# Interface replacements in a nanobody designed against a GFA family protein

Target, a GFA family protein from an unclassified Salinisphaera: MIEGGCLCGAVRYAIAGALADIQVCHCRSCQKAQGTAFATNIPVARDCFEWRRGQAEICDYESSPGKHRLFCGRCGSPLISRRDDAPDAARVRAGTLDAPVHARIASQAFVAETPCWWPPAADVVCFDGARSETGG

Starting binder, a 119-residue nanobody (VHH): EVQLLESGGGLVQPGGSLRLSCAASGRTSNIAIMAWFRQAPGKERELVSEIRFLGRTNYADSVKGRFTISRDNSKNTLYLQMNSLKPEDTAVYYCNAKSYDGIGRYDYWGQGTLVTVSS

The site on the target comprises M1, the stretch from A14 to A18, the helical residues R46, D47 and C48, and the strand residues F49 and E50. From the binder's CDR2, F53 and L54 lie against a largely nonpolar patch around target M1 and A14, while R52 forms salt bridges with target D47 and E50. CDR1 meets target G17, D47 and C48, and CDR3 reaches target A18 and C48. Numbering is sequential along each chain and follows no antibody scheme.

All structures and binding effects are model predictions, and experiments might show otherwise. Each trial modifies the working design, meaning the best binder so far.

## 1. R105→Y

R105→Y, when placed in the working design, shifts predicted binding very unfavorably. Binder R105, in CDR3, only grazes target A45, yet the tyrosine variant cannot be placed reliably on the target. The replacement trades a flexible cation for a rigid ring, but so marginal a contact does not explain the size of the loss.

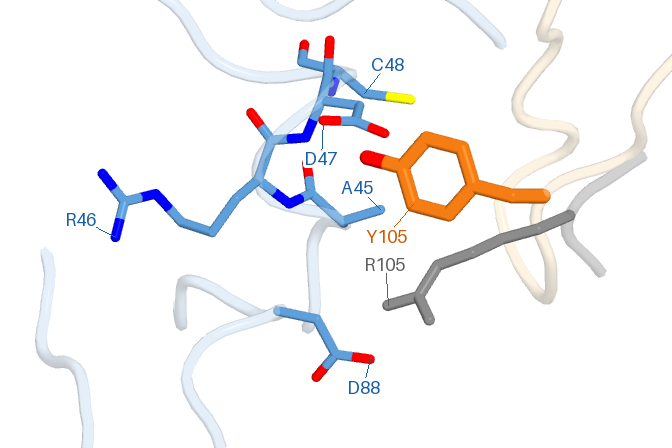
R105→Y laid onto the earlier design's pose, with the old side chain gray, the new one orange, and target A45, R46, D47, C48 and D88 blue. The close-ups each come from a single predicted structure, whose polar contacts are dashed; only those that persist from model to model count as bonds in the text.

## 2. F53→I

The predicted affinity for F53→I shows a steep decline from the working design. Binder F53 spans two target segments, touching M1, A14, I15 and A16 in one and C48, F49 and E50 in the other. With isoleucine, no dependable binding pose emerges. The smaller, branched side chain is still hydrophobic, but probably cannot cover the same surface as the flat ring.

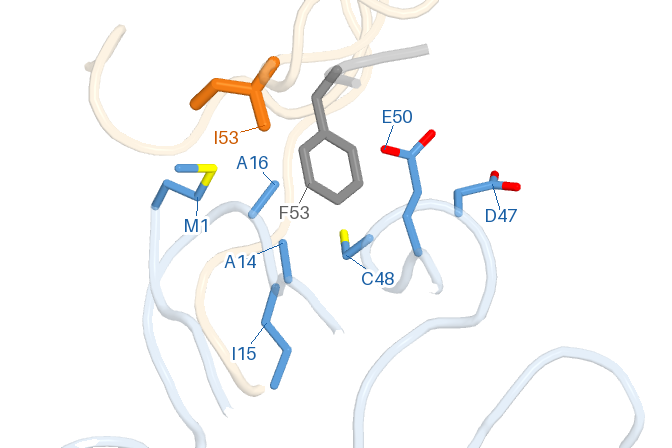
F53→I among target M1, A14, I15, A16, D47, C48 and E50.

## 3. N30→D

For N30→D, the short prediction is likely no change in binding. Both side chains at this CDR1 position rest against target G17. They are nearly the same shape, and the contact appears indifferent to the added negative charge. The working design keeps N30.

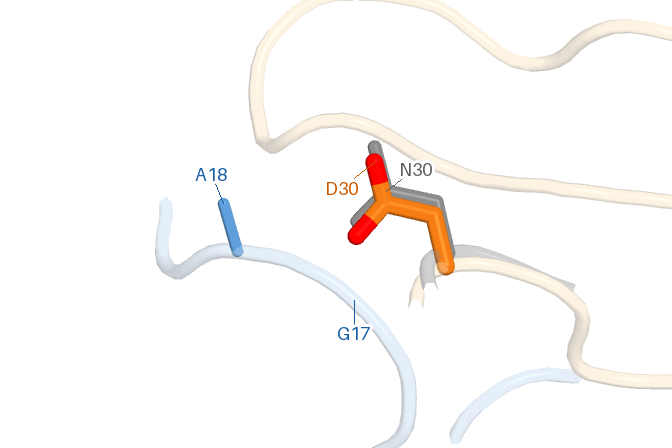
N30→D beside target G17 and A18.

## 4. F53→H

Relative to the working design, F53→H makes the modelled interaction much weaker. The broad contact of binder F53 gives way to an uncertain placement of the nanobody. Histidine retains a flat ring but is smaller and more polar, which suggests that aromatic character alone does not satisfy this patch.

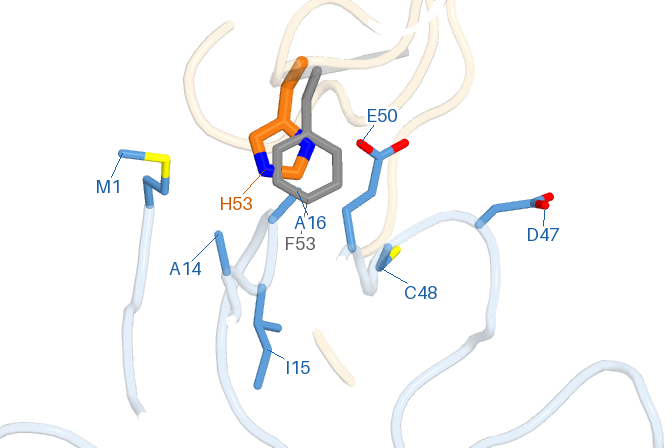
F53→H with target M1, A14, I15, A16, D47, C48 and E50.

## 5. A32→G

If A32→G is introduced into the binder, binding is expected to weaken. A32, in CDR1, sits against target C48, and the glycine variant has no well-defined bound position. Deleting the methyl group probably removes a small nonpolar contact and may also loosen the loop.

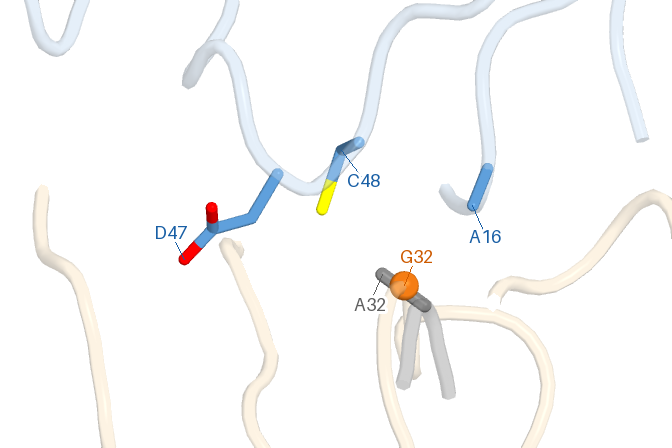
A32→G near target A16, D47 and C48.

## 6. F53→Y + Y100→D

Placed together in the working design, F53→Y + Y100→D shift predicted binding sharply for the worse. Beforehand, binder F53 fills its patch and Y100, in CDR3, leans on target C48; afterwards, the model settles on no trustworthy complex. Burying a hydroxyl at 53 could be costly, as could bringing a carboxylate near target D47, but the two effects cannot be separated.

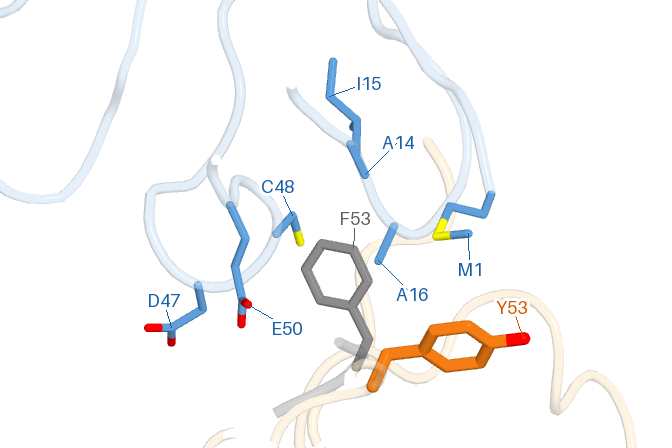
F53→Y laid onto the earlier design's pose, with target M1, A14, I15, A16, D47, C48 and E50.

## 7. I31→P + A32→E

Computed affinity for I31→P + A32→E falls far below that of the working design. In CDR1, I31 brushes target A16 and A32 contacts target C48, whereas the variant's contacts cannot be assigned with confidence. Proline may distort the loop, and glutamate may be repelled by target D47. Either or both could be responsible.

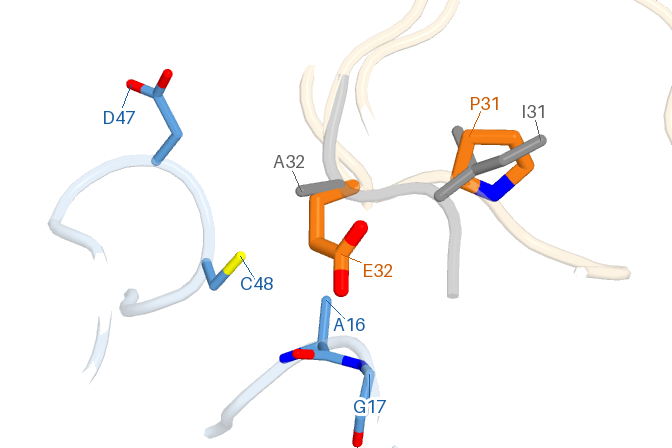
I31→P + A32→E laid onto the earlier design's pose, near target A16, G17, D47 and C48.

## 8. I33→Y + R105→H

In brief, I33→Y + R105→H is predicted to bind far worse. Binder I33, in CDR1, lies against target D47, and binder R105 skims target A45. The variant yields no reliable pose. Tyrosine might crowd D47, but R105 is also lost, as in trial 1, so the cause remains open.

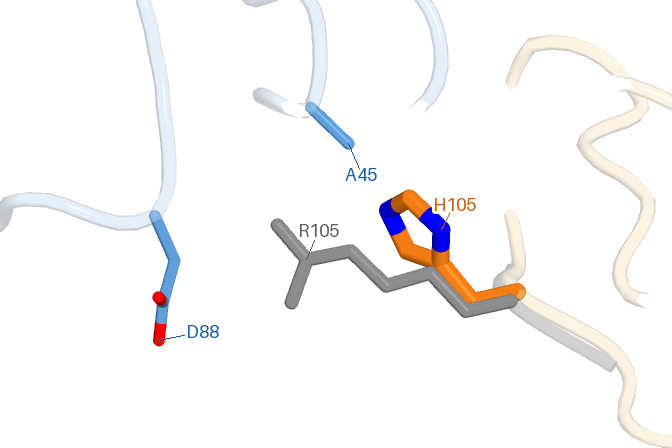
R105→H near target A45 and D88.

## 9. N30→S

Compared with the working design, N30→S makes the predicted interaction neither stronger nor weaker. The shorter serine retains only a glancing contact with target G17. Together with trial 3, this suggests that the contact contributes little. The replacement is not kept.

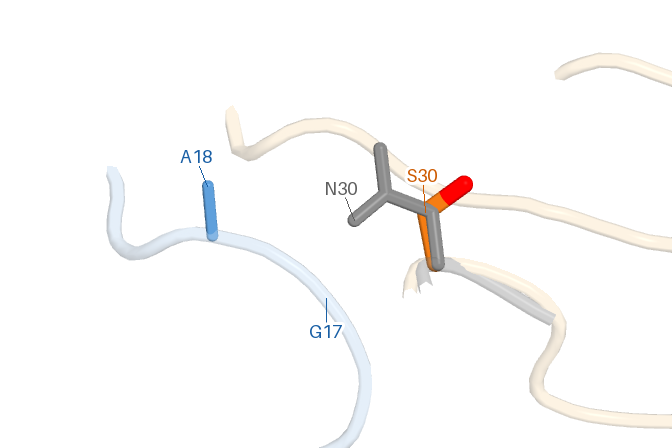
N30→S beside target G17 and A18.

## 10. G102→S

If G102→S is introduced, binding is expected to stay about the same. G102, in CDR3, makes a backbone-to-backbone hydrogen bond with target A18, whereas serine only lightly touches target A20. That bond therefore seems dispensable. The working design is unchanged.

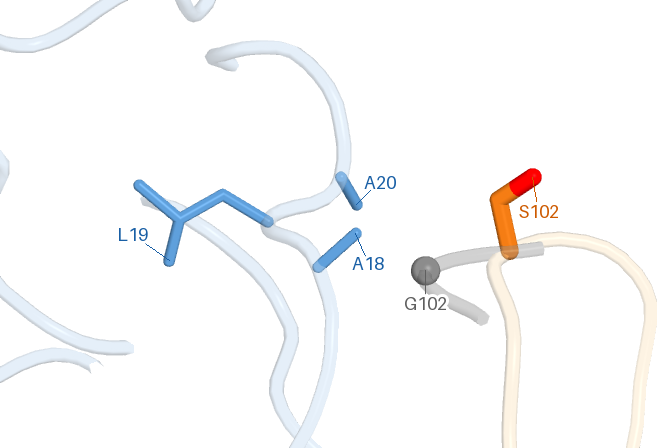
G102→S alongside target A18, L19 and A20.

## 11. N30→D + I103→M

N30→D + I103→M, when placed in the working design, favorably shifts predicted binding. Binder D30 keeps the contact with target G17. In CDR3, I103 has no consistent partner, but M103 lies across target strand residues P43, V44, A45 and A89. Elsewhere, binder R56 gains a salt bridge with target E50, while binder R52 loses its packing against that residue.

Since N30→D alone is neutral in trial 3, the gain probably comes from methionine, whose long, flexible side chain can reach a nonpolar surface that isoleucine misses. Both replacements are carried forward.

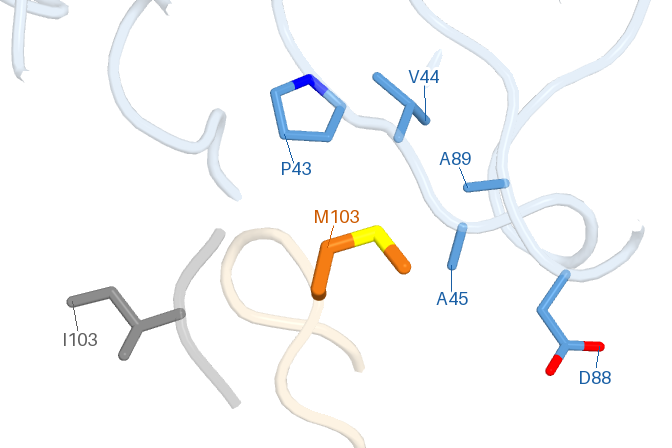
I103→M with the old binder laid onto the new pose, showing target P43, V44, A45, D88 and A89.

## 12. F53→V

The modelled affinity for F53→V marks a large decline from the new working design. Here binder F53 contacts target M1, A14, I15, A16, C48 and E50, and with valine no credible bound arrangement is found. Like isoleucine, valine presumably lacks the reach and flat face needed to bridge both target segments.

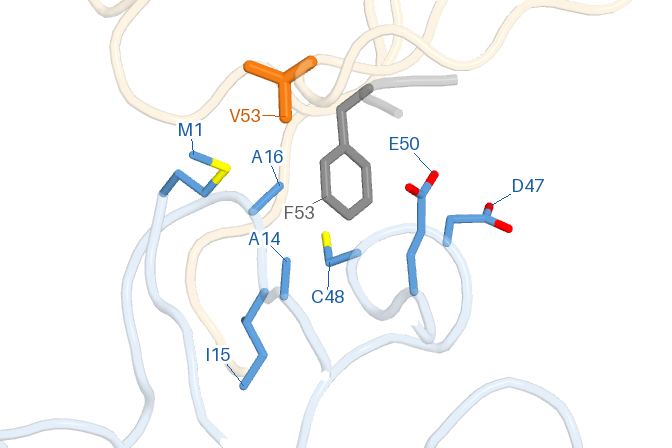
F53→V amid target M1, A14, I15, A16, D47, C48 and E50.

## 13. A32→V

For A32→V, the prediction is likely better binding. Alanine contacts only target C48, while valine also reaches target A16 and D47. Binder R52 regains its packing against target E50, although binder D30 loses its contact with target G17, and binder Y100 and G102 lose backbone hydrogen bonds to target A18.

The trend from glycine through alanine to valine suggests that modest nonpolar bulk fills this space better. V32 joins the working design.

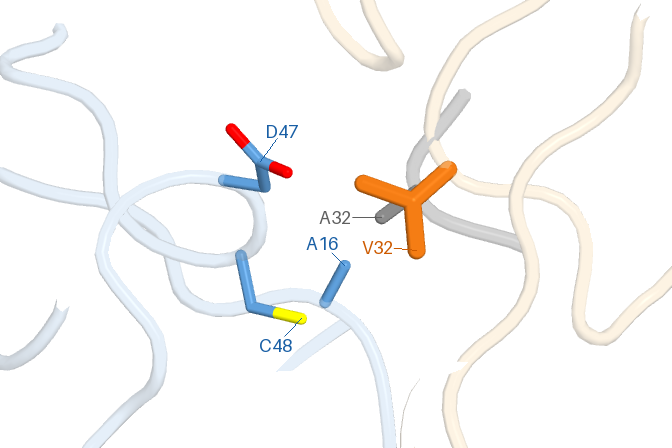
A32→V next to target A16, D47 and C48.

## 14. L54→A

Relative to the working design, L54→A makes the computed interaction far weaker. L54, in CDR2, covers target M1, A14, E50 and the target's own R52. The alanine variant cannot be positioned with any certainty. A methyl group is probably too short to continue the nonpolar surface formed by neighboring F53.

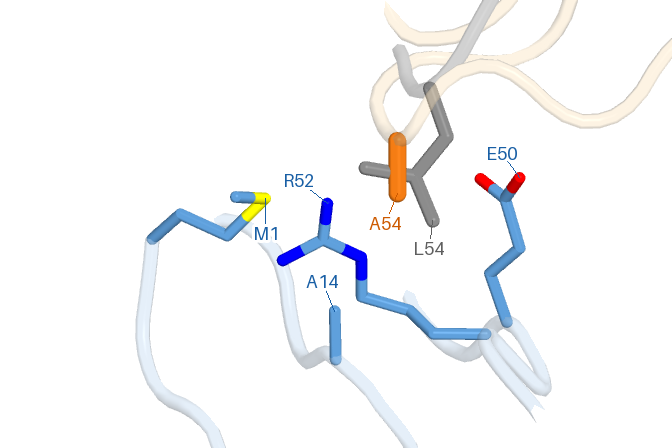
L54→A with target M1, A14, E50 and R52.

## 15. K98→R

If K98→R is introduced into the binder, binding is predicted to improve. K98, in CDR3, scarcely reaches target D47, whereas R98 forms a salt bridge with it. The charge is unchanged, so arginine's longer reach and broad guanidinium group are the likely advantage. The gain comes despite lost packing between binder V32 and target A16, and between binder R52 and target D47. R98 is retained.

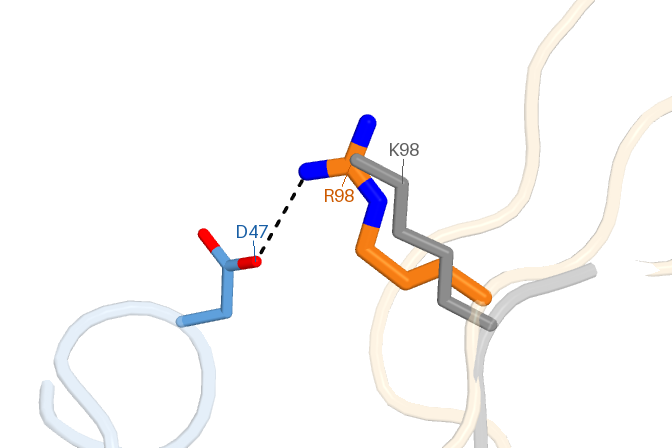
K98→R beside target D47.

## The resulting design

The best design overall carries N30→D + A32→V + K98→R + I103→M: EVQLLESGGGLVQPGGSLRLSCAASGRTSDIVIMAWFRQAPGKERELVSEIRFLGRTNYADSVKGRFTISRDNSKNTLYLQMNSLKPEDTAVYYCNARSYDGMGRYDYWGQGTLVTVSS

It is predicted to bind far better than the starting nanobody, although confidence in its modelled interface is moderate.

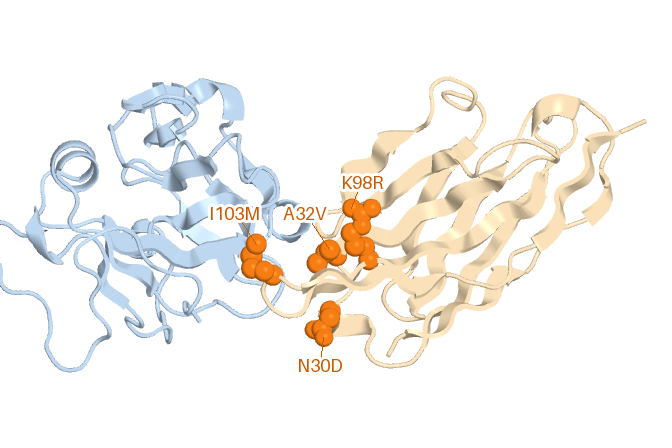
The whole final complex, with the target pale blue, the binder pale orange, and side chains that differ from the start as orange spheres.

## What this target favors

The predictions favor a hydrophobic core of binder F53 and L54, laid over target M1, A14 to A16, and C48 to E50. Around it, they prefer a compact nonpolar side chain, valine, at binder position 32 against the target helix. At 103 they prefer a long, flexible one, methionine, reaching target V44, A45 and A89.

The target's acidic residues are best met by arginines: binder R52 pairs with D47 and E50, R56 with E50, and R98 with D47. Binder I33 and Y100 also flank D47, with Y100 hydrogen bonding to it, although neither position is tested alone.

The predictions argue against isoleucine, valine or histidine at binder position 53, alanine at 54 and glycine at 32. They also favor keeping R105, for reasons the contacts do not reveal. Acidic side chains at 32 or 100 are suspect near target D47, but that evidence comes only from paired replacements. Binder positions 30 and 102 tolerate the small polar residues tried and appear to offer the most freedom.